# Designing a minibinder against Streptomyces SsgA

The target is SsgA, a Streptomyces sporulation and cell division protein.

Target sequence: MSPVIEVHARARLITDGPLTRPVPVDLRYDAADDPRTVHITLPDGTDWAFGRDLLERGLRTPIERGAVRVWPCGRTQLIVELHSTDGVEVFQFEIRTLIRFLARTRAQAPATAAPPEGTAEKPPSRTTPRTDRGAQPAHG

Starting binder sequence: PSPARKAYNLLKEIMEEYEKTGKIPKLKLLYLTYNLEQALISAGREEEFDKVYERLMKAVSMSNDEVFRELVRIFYGDDGMLEILEEIIESE

All structures and binding effects here are predictions from computer models, not measurements.

## Trial 1: K26F/E90K

Q: What happens when the binder gains an aromatic ring in helix 2 and reverses a charge in helix 5?

A: Predicted binding is reduced, so the starting sequence remains the working design. Binder K26 hydrogen-bonds to the backbone of target G17, while binder E90 has no lasting contact. The variant cannot be placed reliably, and neither substitution can be singled out.

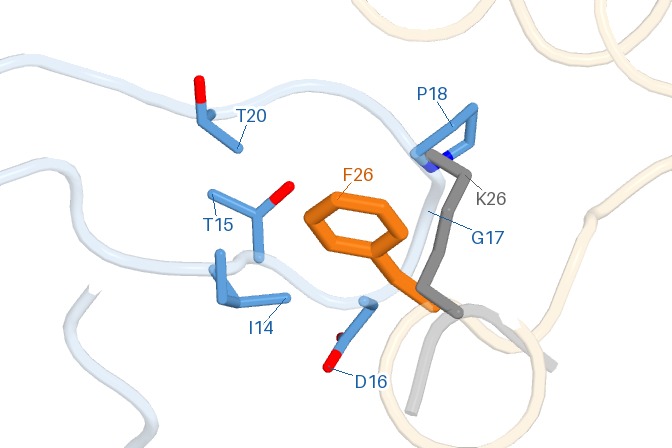
K26F near target G17 and P18, with the old side chain gray, the new one orange and target residues blue. The close-ups each come from a single predicted structure, whose polar contacts are dashed; a bond that most other predictions lack is treated as absent in the text.

## Trial 2: V60E

Q: How does glutamate compare with valine in helix 3?

A: The modelled interface deteriorates. Binder V60 rests against target I14, whereas glutamate hydrogen-bonds to target Q92. Binder M57 also loses target C73, and binder S61 loses its bond to target T20. One new polar contact apparently cannot repay these losses.

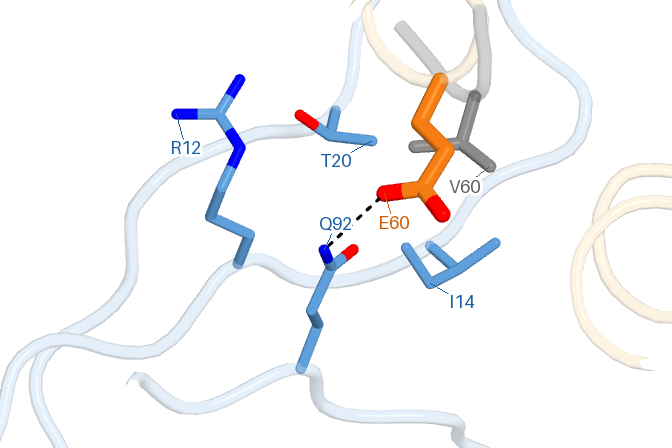
V60E with target R12, I14, T20 and Q92.

## Trial 3: L30I

Q: What follows from exchanging a helix 2 leucine for its isomer?

A: Predicted binding is sharply reduced. Binder L30 nestles against target I14, W71 and I79, but the isoleucine variant finds no dependable binding position. Isoleucine branches closer to the backbone, which may fit this hydrophobic patch, or the helix, less well.

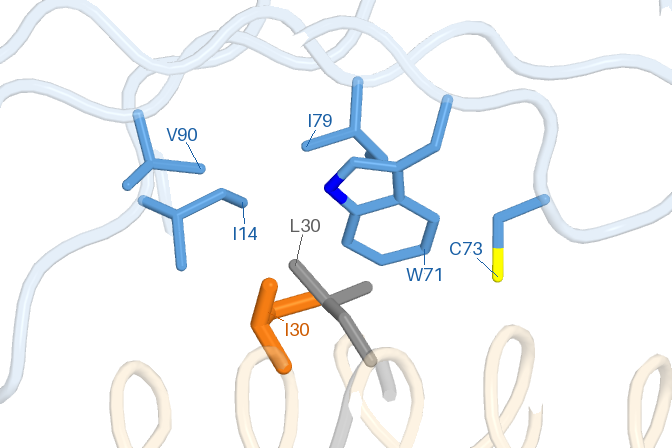
L30I with target I14, W71 and I79.

## Trial 4: M62K

Q: What does lysine do in place of this helix 3 methionine?

A: The substitution is computed to be strongly unfavorable. Binder M62 only grazes target G17 and P18, and the variant's placement is uncertain. Such faint contacts do not explain the loss.

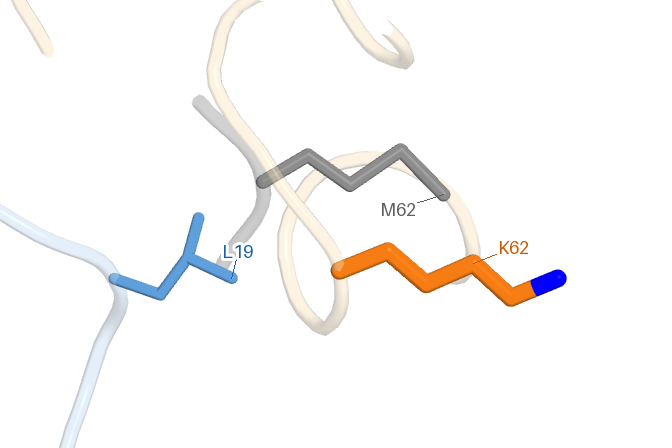
M62K near target L19.

## Trial 5: E37Q/Y53H

Q: What comes of removing a charge in helix 2 and shrinking a ring in helix 3?

A: The modelled interface improves, and this becomes the working design. Binder Q37 keeps glutamate's hydrogen bond to the target G74 backbone. Binder H53 gives up tyrosine's bonds to target T76 and lies against target C73 as well as G74.

The binder shifts: its K26 bonds to the target P18 backbone and its D50 packs against target R75, while its L27 and Y31 lose some contacts. The smaller ring may allow a better seating, but either substitution could be responsible.

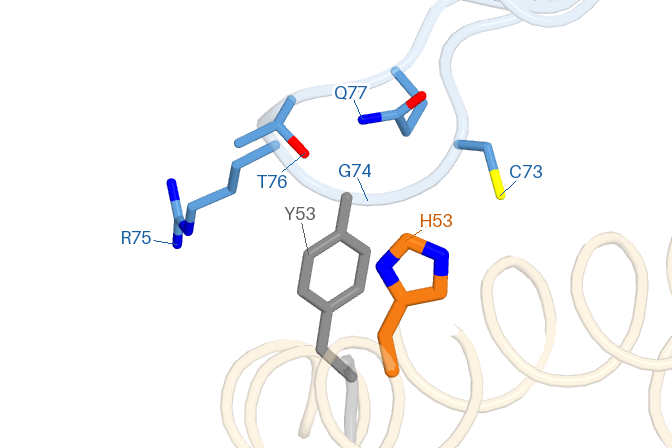
Y53H with target C73, G74 and T76.

## Trial 6: Q37L

Q: How does a nonpolar side chain fare at this helix 2 position?

A: Predicted binding is reduced. Leucine touches target G74 but cannot hydrogen-bond to its backbone as glutamine does. The binder moves, gaining some contacts but losing the packing of its D50 on target R75 and its H53 on target C73. This backbone seems to suit a polar partner.

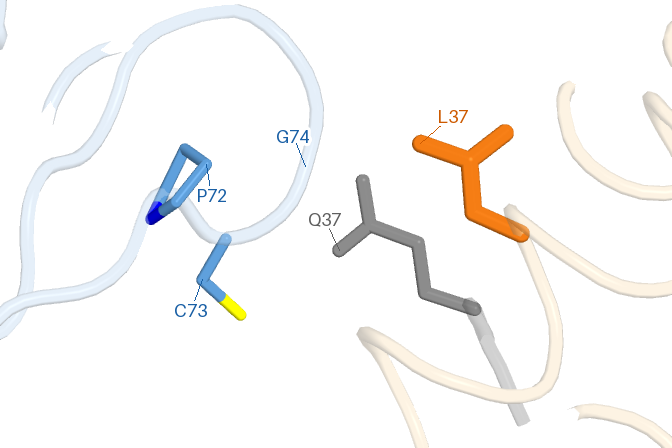
Q37L with target P72, C73 and G74.

## Trial 7: Y31H

Q: What is the effect of histidine replacing this helix 2 tyrosine?

A: It is computed to be unfavorable. Binder H31 retains the hydrogen bond to target E81 but no longer packs against it. Despite new contacts elsewhere, the larger ring's packing probably matters alongside the bond.

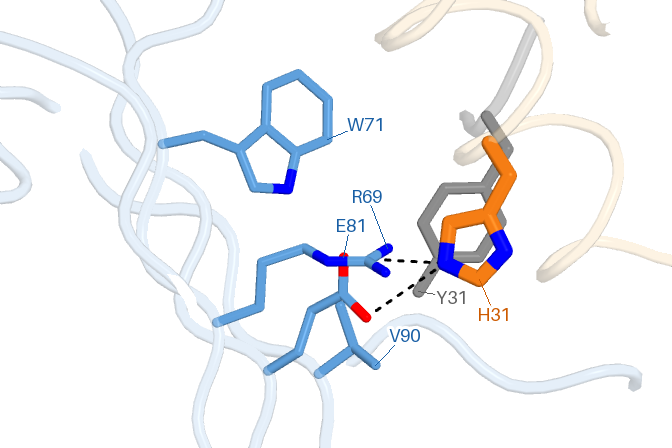
Y31H with target R69, W71 and E81.

## Trial 8: K26F

Q: How does phenylalanine at this helix 2 position behave alone, in the current working design?

A: Predicted binding is improved, and F26 is carried forward. Lysine bonds to the target P18 backbone, whereas the ring spreads over target P18, L19 and T20, and its own backbone bonds to that of target G17. Binder N64 also gains a bond to the target P18 backbone.

This loop appears to welcome a flat hydrophobic partner. The contrast with trial 1 could reflect either the absence of E90K or the presence of E37Q/Y53H.

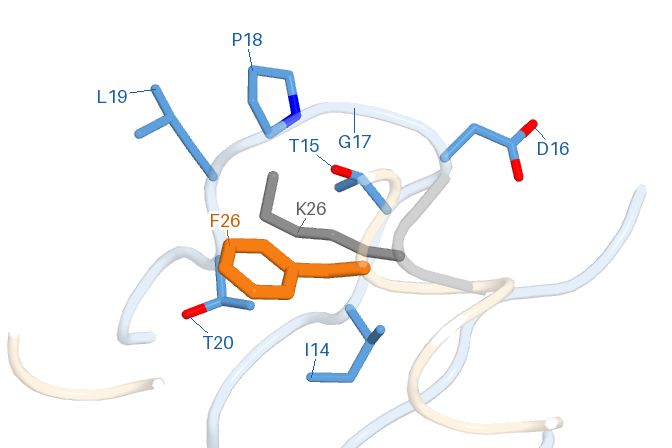
K26F with target G17, P18, L19 and T20.

## Trial 9: P25G/Y34F

Q: What results from a glycine in the loop before helix 2 and a hydroxyl removed from that helix?

A: Predicted binding is essentially unchanged, and the working design stays. Binder position 25 only skims the target's loop around D16 with either residue. Binder F34 keeps tyrosine's packing on target P62, R69 and W71 but loses the hydrogen bond to R69, while binder Q38 gains contact with target P62. The substitutions could be neutral or could cancel.

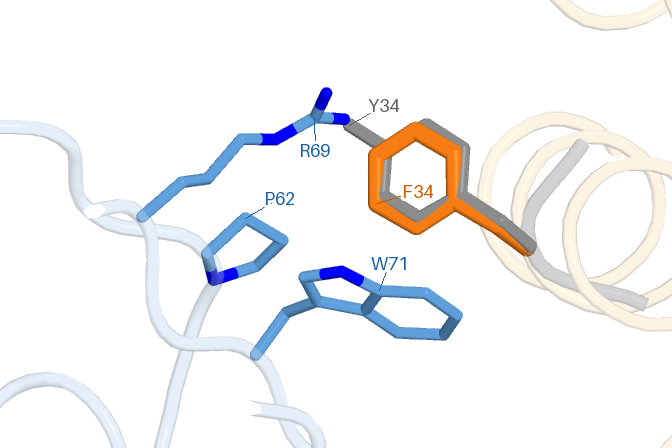
Y34F with target P62, R69 and W71.

## Trial 10: L30F/Y34D

Q: How does helix 2 respond to a ring at one position and an acid a turn later?

A: The modelled interface deteriorates severely, with no trustworthy placement. Binder L30 and Y34 both cover target W71. Phenylalanine may crowd that patch, and aspartate removes a broad ring in favor of a charge, but their effects cannot be separated.

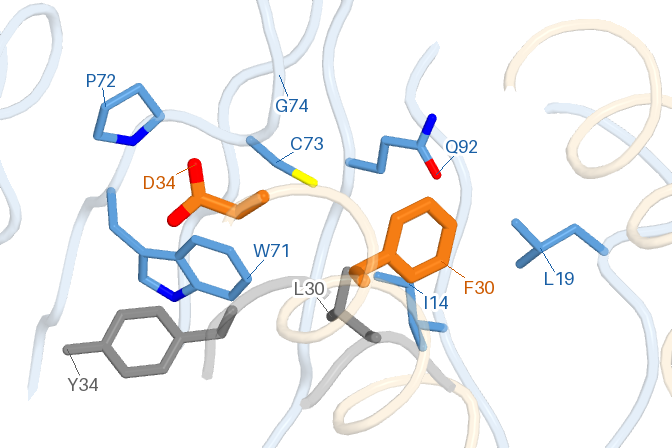
L30F/Y34D with target I14, W71 and C73.

## Trial 11: P25G

Q: What does the loop glycine do by itself?

A: It is computed to be favorable and joins the working design. Glycine, like proline, just brushes target D16 and G17, so contacts do not explain the gain. A freer backbone may help neighboring binder F26 settle. In hindsight, Y34F probably offset this benefit in trial 9.

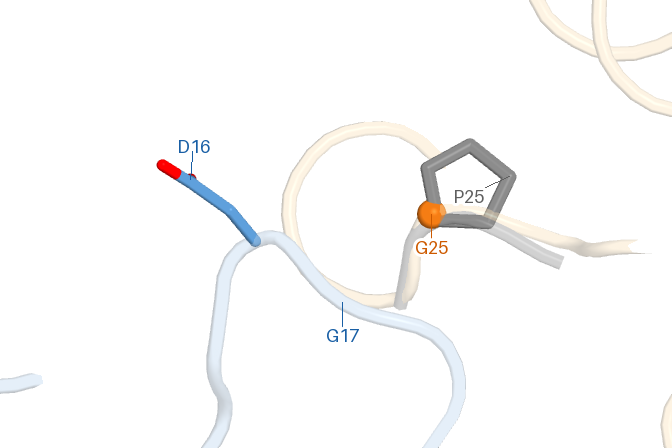
P25G with target D16 and G17.

## Trial 12: K23Y/Q38L

Q: What happens with tyrosine in that same binder loop and leucine in helix 2?

A: Predicted binding is greatly reduced. Binder Y23 packs against target P18 just as lysine does, and binder L38 loses glutamine's faint touch on target P62. These small differences neither account for the drop nor identify its source.

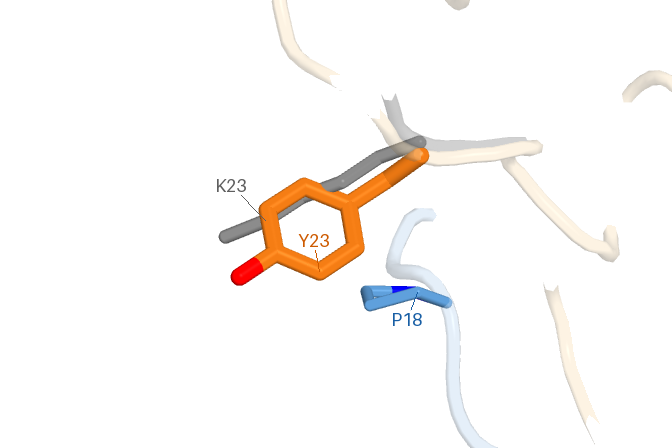
K23Y with target P18.

## Trial 13: T33I/Y34F

Q: What follows when two adjacent helix 2 residues lose their hydroxyls?

A: The modelled interface deteriorates. Binder I33, like threonine, scarcely reaches target C73, and binder F34 again lacks the bond to target R69. The binder shifts and gains hydrophobic contacts, but its K23 and F26 leave target P18, and F26 loses its backbone bond to target G17. Loosening this loop contact may be the cost.

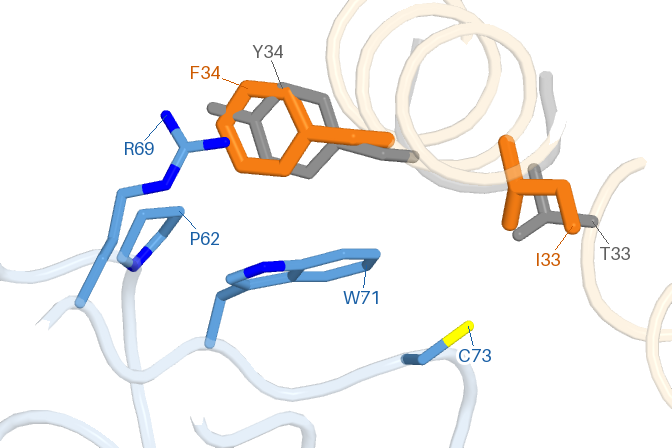
T33I/Y34F with target P62, R69, W71 and C73.

## Trial 14: F26W

Q: How does tryptophan compare with phenylalanine against the target's loop?

A: It is computed to be far less favorable. Binder W26 contacts target G17 and P18 but not L19 or T20. Binder K23 leaves target P18, and binder L27 and N64 lose bonds to the loop's backbone. The larger ring seems too bulky for this fit.

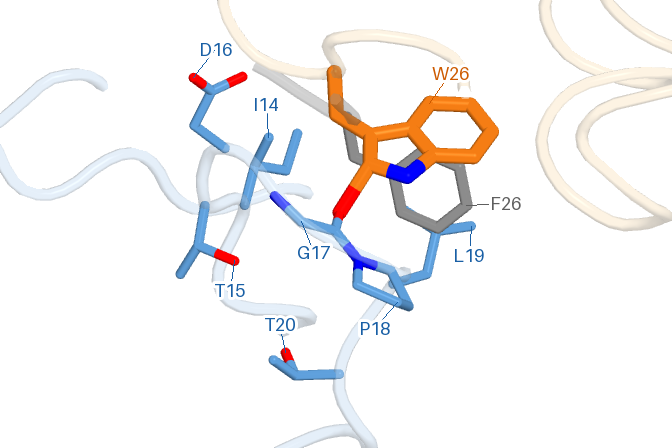
F26W with target G17, P18, L19 and T20.

## Trial 15: I24M/L27F

Q: What comes of methionine in the binder loop and phenylalanine early in helix 2?

A: Predicted binding is steeply reduced. Binder position 24 stays peripheral. Binder F27 keeps leucine's contact with target V90 but loses target D16 and the backbone bond to target T15. Binder K23 and F26 also lose loop contacts. The ring may displace the loop, though I24M could contribute.

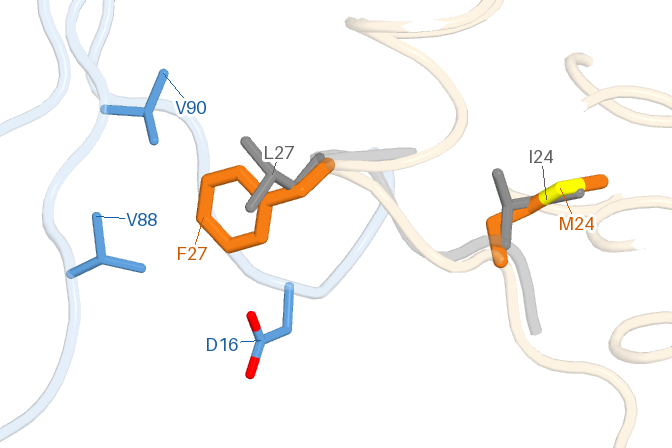
I24M/L27F, with the old binder overlaid on the new pose, near target D16, V88 and V90.

## Trial 16: T33I

Q: What does this helix 2 isoleucine do with binder Y34 left in place?

A: The modelled interface deteriorates markedly. Contact with target C73 stays marginal. Despite gains elsewhere, binder Y34 loses its bond to target R69, and binder K23 and N64 lose interactions with target P18. The effect looks indirect, and the milder result with Y34F suggests these substitutions do not simply add.

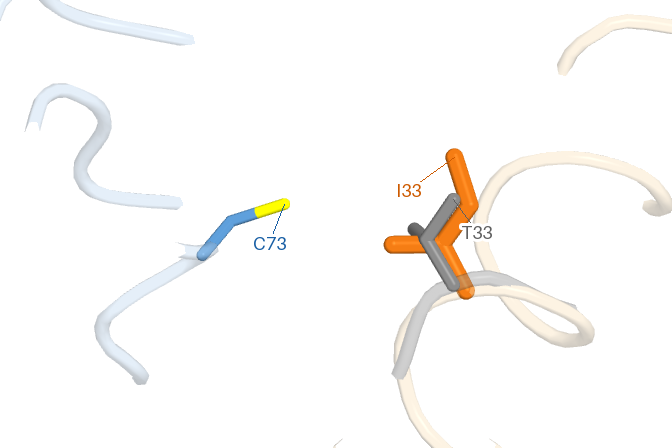
T33I with target C73.

## Trial 17: M15F

Q: What is the effect of an aromatic ring in helix 1?

A: It is computed to be highly unfavorable. Neither residue holds a contact with the target, yet binder N64 loses its bond to the target P18 backbone. Altered packing within the binder is a possible but unconfirmed cause.

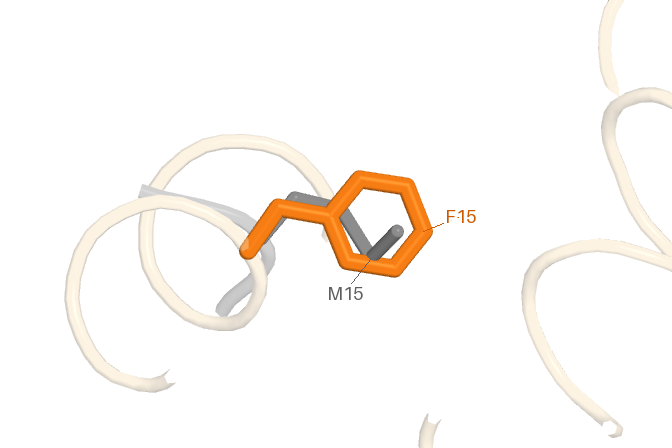
M15F, with no target residue close enough to draw.

## The final design

The best design carries P25G/K26F/E37Q/Y53H. Its interface is modelled with confidence, and its predicted binding is greatly improved over the start.

Final binder sequence: PSPARKAYNLLKEIMEEYEKTGKIGFLKLLYLTYNLQQALISAGREEEFDKVHERLMKAVSMSNDEVFRELVRIFYGDDGMLEILEEIIESE

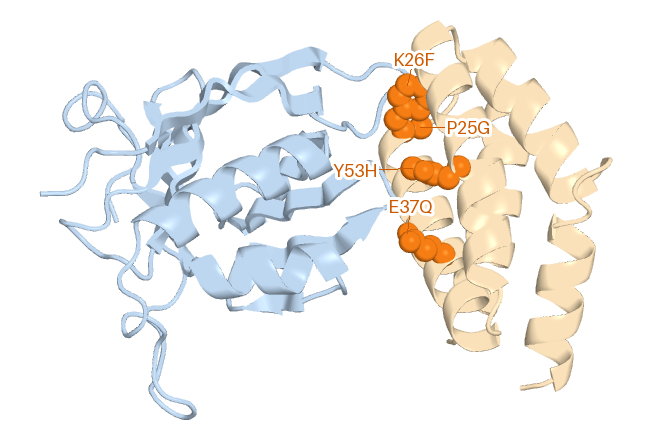
The final complex, with the target pale blue, the binder pale orange and substituted side chains as orange spheres.

## What SsgA wants from a binder

Along the target's T15–T20 loop, the predictions favor phenylalanine at binder position 26, preceded by glycine and supported by binder K23, L27 and N64. On the target's strands, they favor binder L30 against I14, W71 and I79, and tyrosines at binder 31 and 34 that both pack and hydrogen-bond, to E81 and R69 respectively. Around target C73–R75, they favor polar Q37 together with compact H53 on the binder, with its F49 against G74 and its D50 in a salt bridge with R75.

The predictions disfavor tryptophan at binder position 26, isoleucine at 30 or 33, histidine at 31, leucine at 37 and charge at 60 or 62. Even binder M15, away from the interface, is better left alone than made phenylalanine. Fit appears to count for more than added bulk or hydrophobicity.